Designing a minibinder against bacterial peptide deformylase

The target is bacterial peptide deformylase: MKKLRIRYLGDPILRKKARRVERITSSTLQTIEGMWTAMYESKGIGLAAPQVGLSQRVILVDTREPGEKTALINPEIVWVGDELASLSEGCLSIPGVEGEVVRPTHIKVKGLTVEGKQVQLHASGLFARVFQHEIDHLEGVLFIDRVSPEELERLRPALEKFEACMPA

The starting binder has 75 residues: MREIRLELSPEAARELHRKLRRFLRERRGERFEAYRSVVFIFRPKSEDRVIMRIELPDEVYEEILEIVEEFLESQ

Folding the sequences together gives this model.
Amino acid sequence: MKKLRIRYLGDPILRKKARRVERITSSTLQTIEGMWTAMYESKGIGLAAPQVGLSQRVILVDTREPGEKTALINPEIVWVGDELASLSEGCLSIPGVEGEVVRPTHIKVKGLTVEGKQVQLHASGLFARVFQHEIDHLEGVLFIDRVSPEELERLRPALEKFEACMPA
Amino acid sequence: MREIRLELSPEAARELHRKLRRFLRERRGERFEAYRSVVFIFRPKSEDRVIMRIELPDEVYEEILEIVEEFLESQ
């Protein structure tokens, strides 16, 4: 199986809107398998295809809790709850940087499984957090785009090591 | 896990959150993992009221509660 490598902040692919997967092919499944390997080797709890150089709407989530491991193709958040939480987020594509991000604690997300079955999941807590983080990648959005202005200024020295791709 | 529950204006909730996050980031030592386990949850109640919940381990409860109480007195 071909090894996929993690792309880091500064790589233009992280800022592109990923393309829909029109058909689930053997190539799609090989991509997902490689993504799982890359995620686990990097000790991640989520991964989006752009992070491995592929402009496809595919995400992985595995919080390591029972029932919180899934791969979704063409995922879409269809509902968010009113409750918000502030949690520290990091990203495999921005190593060594963590920042506080406020996001909904409950979501409903739909998408296709690797078998092509349409599913809708109700996620909460860390599971919901990781889905939102990974779906952002499909829109070219990074968690550093969602931190408060004060938080961004705190992070700025570390982020300058990755280039001037930083949000204004 | 313990909980501190507050009803505040959006502005006060943001300020308390900022104050507590600064405090938690400055902490080191054997309780470091406990400080990192603190979670802030916000639920809008109305246009000018927010329910703020702080979920935290027992070992940091009293410290955090003291800061919250001082903040509330300054409001």

The target site includes strand residues L84, A85, S86, L87, E100 and V102, loop residues D82, E83 and T105, and helix residues E150, E151 and R154. Every structure and outcome here is a prediction, and nothing has been measured. The starting design, which cannot be placed on the target with confidence, serves as the current lead. Each candidate is made from the lead and compared with it.

The first candidate swaps L to A at position 20, in the binder's first helix. The predicted effect is positive, and it becomes the current lead. The binder now settles on the target, yet A20 makes no lasting contact with it. Any benefit of the smaller side chain is presumably indirect, perhaps through the binder's own packing.

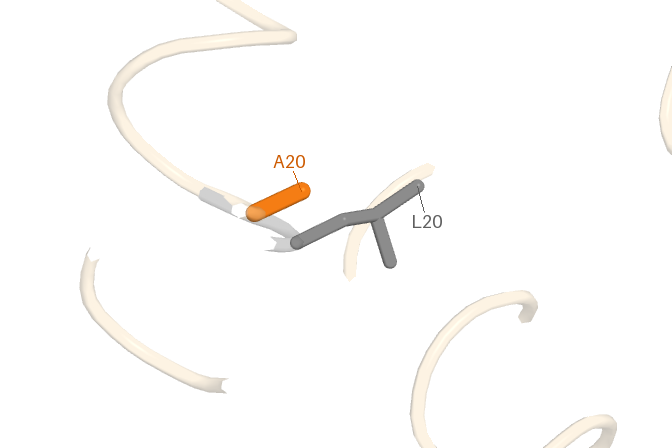
L to A at position 20, with no target residue near enough to draw; close-ups show old side chains in gray, new ones in orange and target residues in blue. These views use one predicted model apiece and draw its polar contacts as dashes; the text goes by what most predictions agree on, which may be fewer bonds.

Swapping E to P at position 47, in a binder loop, has a neutral predicted effect. Neither residue engages the target, and the loop seems to tolerate the stiffer proline. The lead keeps E47.

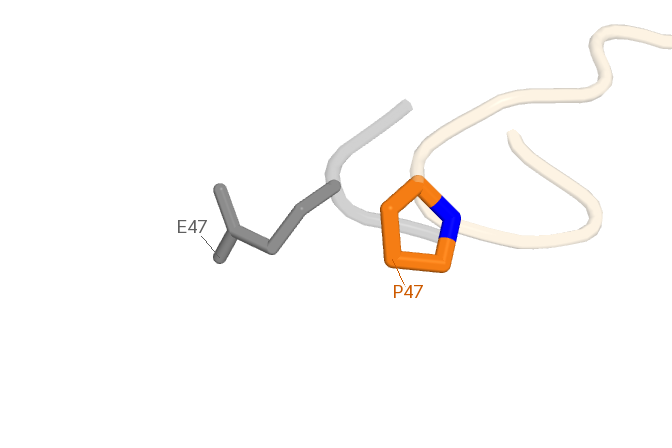
E to P at position 47, with no target residue close enough to show.

With I to L at position 41, in the binder's second strand, the predicted effect is again neutral. Isoleucine rests against target E83, whereas leucine rests against A85. One hydrophobic side chain of the same size apparently just trades one neighbor for another, and I41 stays.

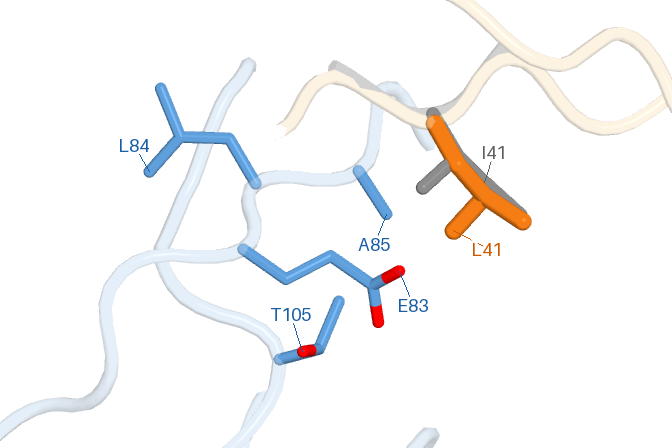
I to L at position 41, with target E83, L84, A85 and T105.

The next candidate combines R to K at position 21, F to Y at position 40 and P to I at position 44. The predicted effect is strongly negative, so none is kept. In the lead, binder R21 lies against target E100 and forms a salt bridge with it. Binder F40 hydrogen-bonds to target S86, backbone to backbone, and binder P44 touches target D82. The candidate has no reliable placement, and the blame cannot be assigned to any one swap.

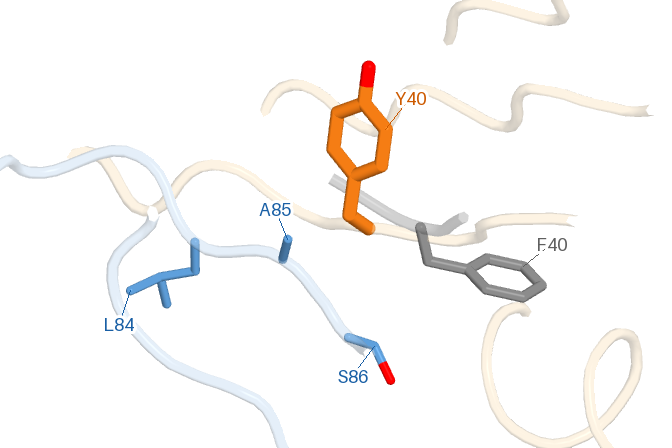
F to Y at position 40, overlaid on the earlier design's pose, with target L84, A85 and S86.

For F to M at position 42, the predicted effect is negative, and the lead stands. The backbone of binder F42 hydrogen-bonds to that of target L84, as happens when two strands pair. With methionine, the binder's placement becomes uncertain. The flexible chain may support this pairing less well than a rigid ring.

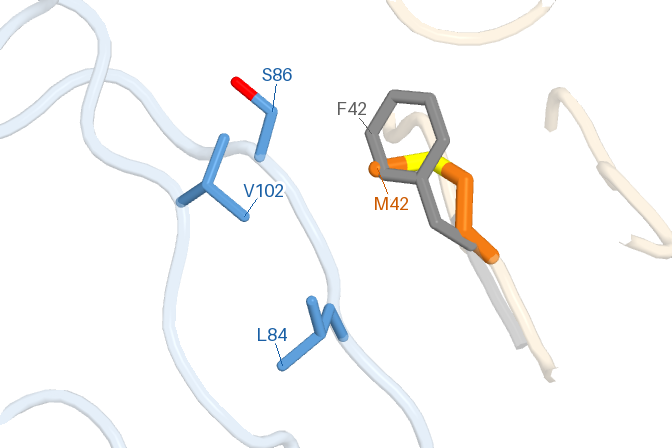
F to M at position 42, with target L84, S86 and V102.

Three swaps come together next: R to N at position 18, R to A at position 21 and R to N at position 53. Their predicted effect is negative, and they are dropped. Binder R18 and R21, in the first helix, meet target E150 and E100, while R53, in the third strand, forms a salt bridge with target E83. Without them, no dependable pose emerges. Removing so much positive charge opposite an acidic surface is a plausible cause, though the individual effects are unknown.

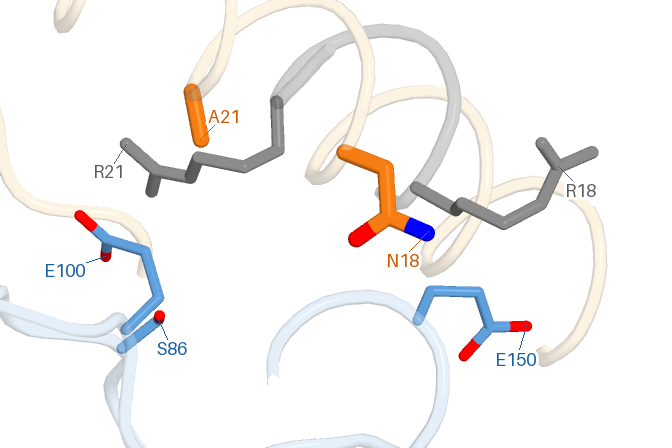
R to A at position 21 and R to N at position 18, with target S86, E100 and E150.

Changing I to Y at position 41 gives a positive predicted effect and a new lead. Isoleucine reaches only target E83, but tyrosine lies against E83, A85 and T105. Its broad ring and polar tip seem to suit this partly polar patch, spanning neighbors that isoleucine and leucine reach only separately.

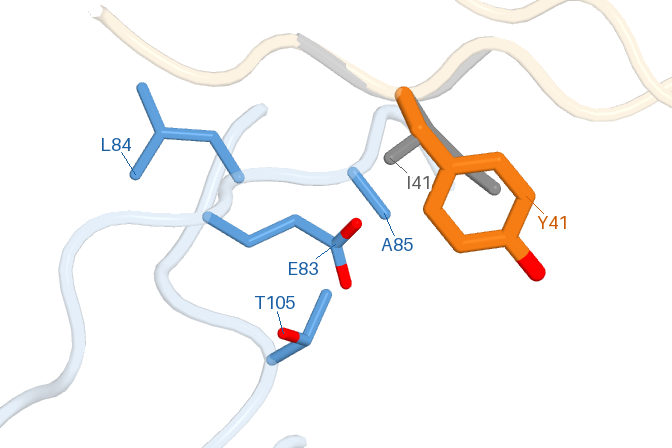
I to Y at position 41, with target E83, L84, A85 and T105.

Another candidate carries R to A at position 18, V to T at position 50 and L to A at position 56. The predicted effect is neutral, leaving the lead unchanged. Binder position 18 loses its contact with target E150, while positions 50 and 56, in the third strand, have no stable target contact before or after. Binder R43 also shifts its packing from target E83 to D82. The E150 contact looks dispensable, at least in this combination.

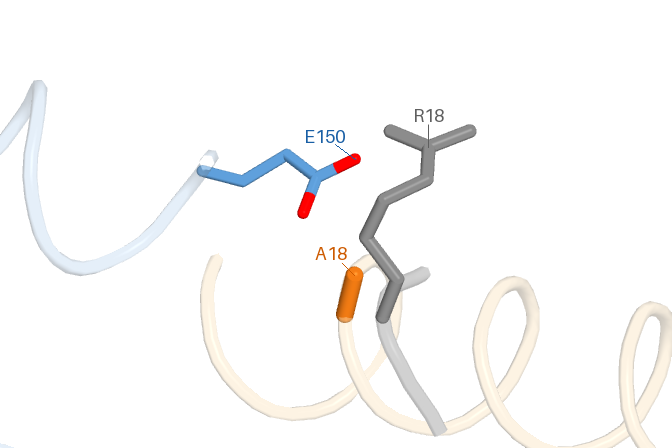
R to A at position 18, with target E150.

The swap of F to L at position 42 has a strongly negative predicted effect and is discarded. In the current lead, binder F42 both packs against target L84 and hydrogen-bonds to its backbone. With leucine, the complex is no longer modelled confidently, suggesting that hydrophobic character alone is not enough here.

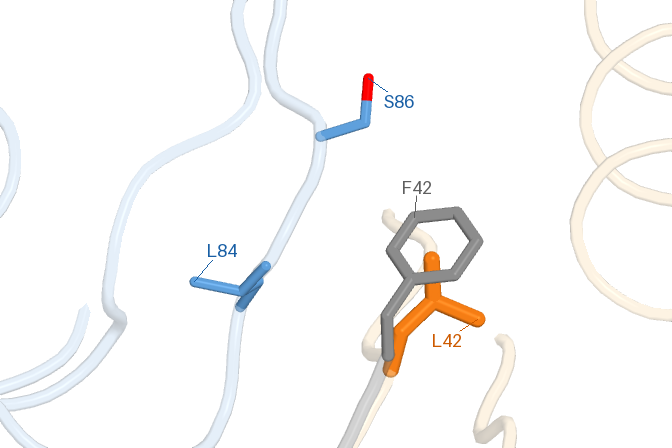
F to L at position 42, with target L84 and S86.

When the swap is R to Y at position 43, in the second strand, the predicted effect is strongly negative. Binder R43 forms salt bridges with target D82 and E83. Tyrosine touches both but has no charge to offer them, which probably explains the loss. The lead retains arginine.

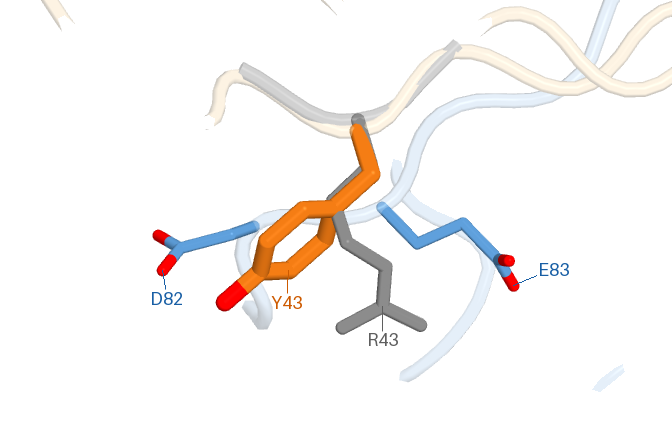
R to Y at position 43, with target D82 and E83.

Next comes P to D at position 44, whose predicted effect is strongly negative. Binder P44 sits against target D82, and with aspartate the binder has no trustworthy pose. Repulsion between the two acidic side chains is a likely reason, so proline stays in the lead.

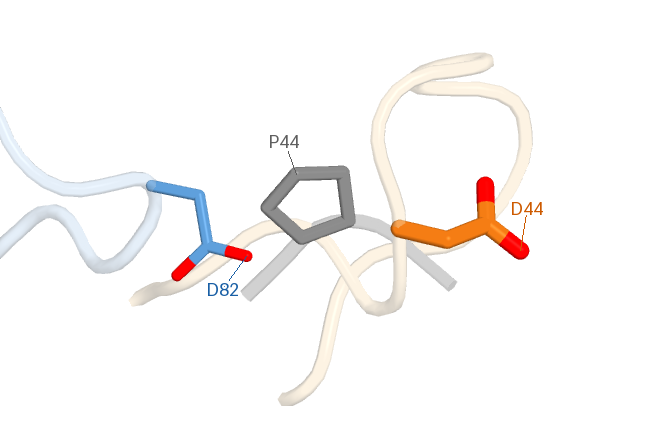
P to D at position 44, overlaid on the earlier design's pose, with target D82.

Replacing F with V at position 42 has a strongly negative predicted effect, and the lead keeps phenylalanine. Valine preserves the backbone hydrogen bond with target L84 but loses the packing against it. Taken with methionine and leucine, this suggests that the position needs the large, flat ring as well as the backbone bond.

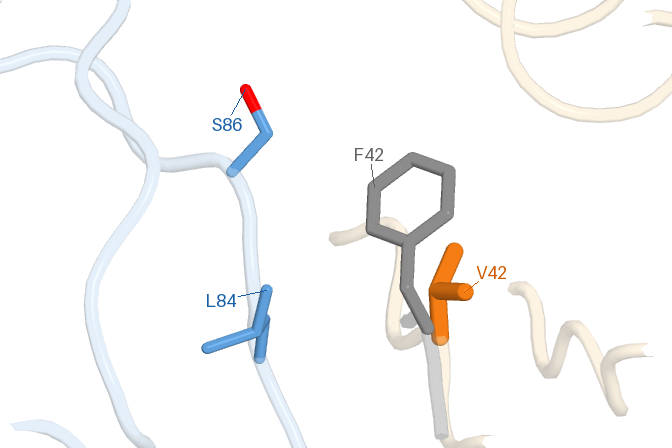
F to V at position 42, with target L84 and S86.

For I to V at position 64, in the binder's third helix, the predicted effect is positive, and this candidate takes the lead. Neither side chain has a persistent contact with the target, so the interface contacts do not explain the gain.

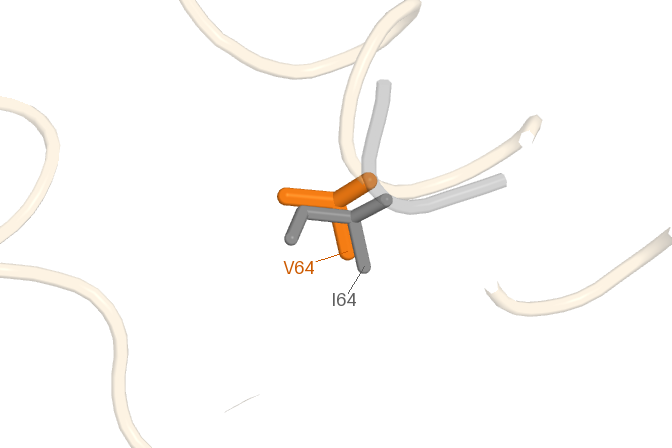
I to V at position 64, with no target residue near enough to appear.

A swap of R to L at position 21 has a positive predicted effect and is carried forward. Leucine gives up the salt bridge with target E100 but still packs against it, perhaps along the nonpolar stem of the glutamate. Packing may therefore matter more than charge here. Lysine and alanine appeared only alongside other swaps, so they do not test that idea cleanly.

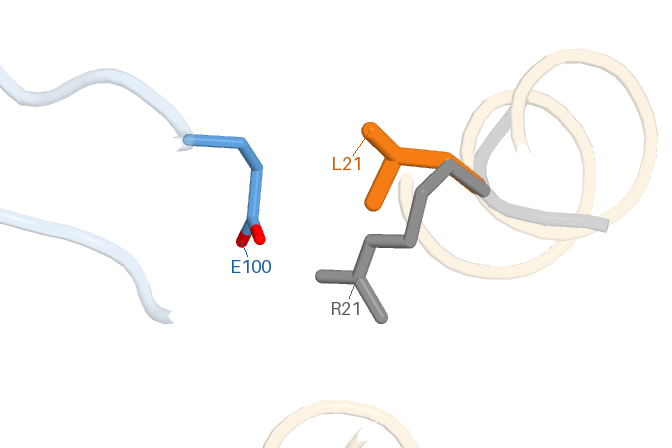
R to L at position 21, with target E100.

The following candidate joins F to P at position 32, V to I at position 39 and P to K at position 44. The predicted effect is positive, and all three enter the lead. Position 32, in the binder's second helix, has no regular target contact either way. Binder I39 packs against target L87 as valine did, with slightly more hydrophobic bulk. Binder K44 loses proline's contact with target D82, although its charge may suit the acidic surroundings. Binder F42 also gains contact with target V102. No single swap can claim the credit.

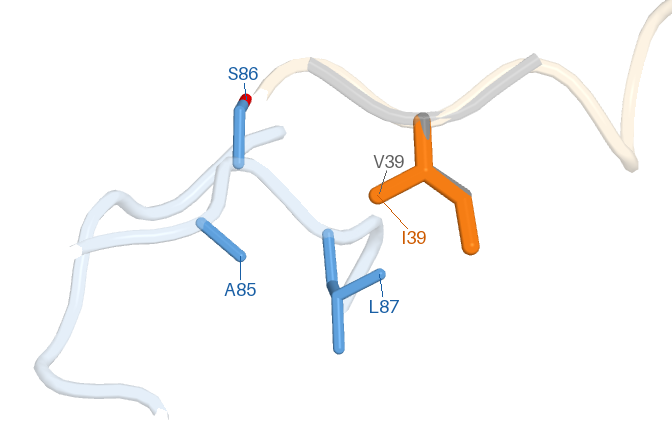
V to I at position 39, with target A85, S86 and L87.

This last lead is the best design overall, predicted to be far better than the start and to have a confident interface. Its sequence is: MREIRLELSPEAARELHRKALRFLRERRGERPEAYRSVIFYFRKKSEDRVIMRIELPDEVYEEVLEIVEEFLESQ

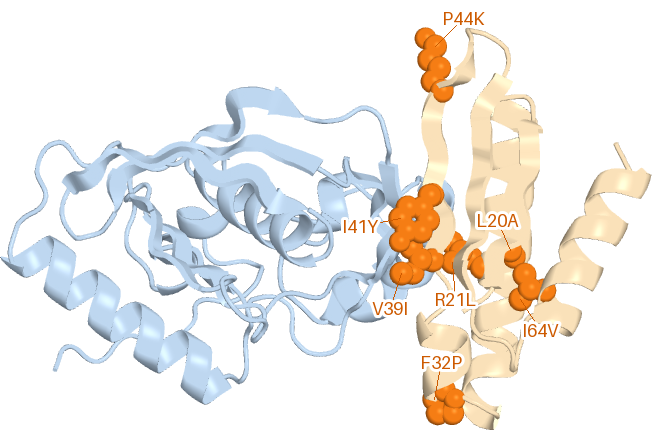
The final complex, with the target in pale blue, the binder in pale orange and side chains that differ from the start as orange spheres.

For this target, the predictions favor a binder strand that pairs with the target's, with backbone hydrogen bonds from binder F40 to target S86 and from binder F42 to target L84. Along that strand, they favor a branched hydrophobic residue at 39 against L87, tyrosine at 41 across E83, A85 and T105, and phenylalanine at 42 against V102. Arginine suits the acidic loop: in the final model, binder R43 packs against D82 and binder R53 forms a salt bridge with E83.

The binder's first helix supplies the rest of the interface. H17 hydrogen-bonds to target S86, R18 touches E150, and L21, favored over arginine, packs against E100. Binder R25 forms a salt bridge with target E151 while lying against the like-charged R154, though neither R25 nor H17 was varied. Away from the interface, the smaller A20 and V64 are preferred. The predictions argue against methionine, leucine or valine at 42, trading the charge at 43 for tyrosine, placing aspartate at 44 beside target D82, and removing the arginines at 18, 21 and 53 together.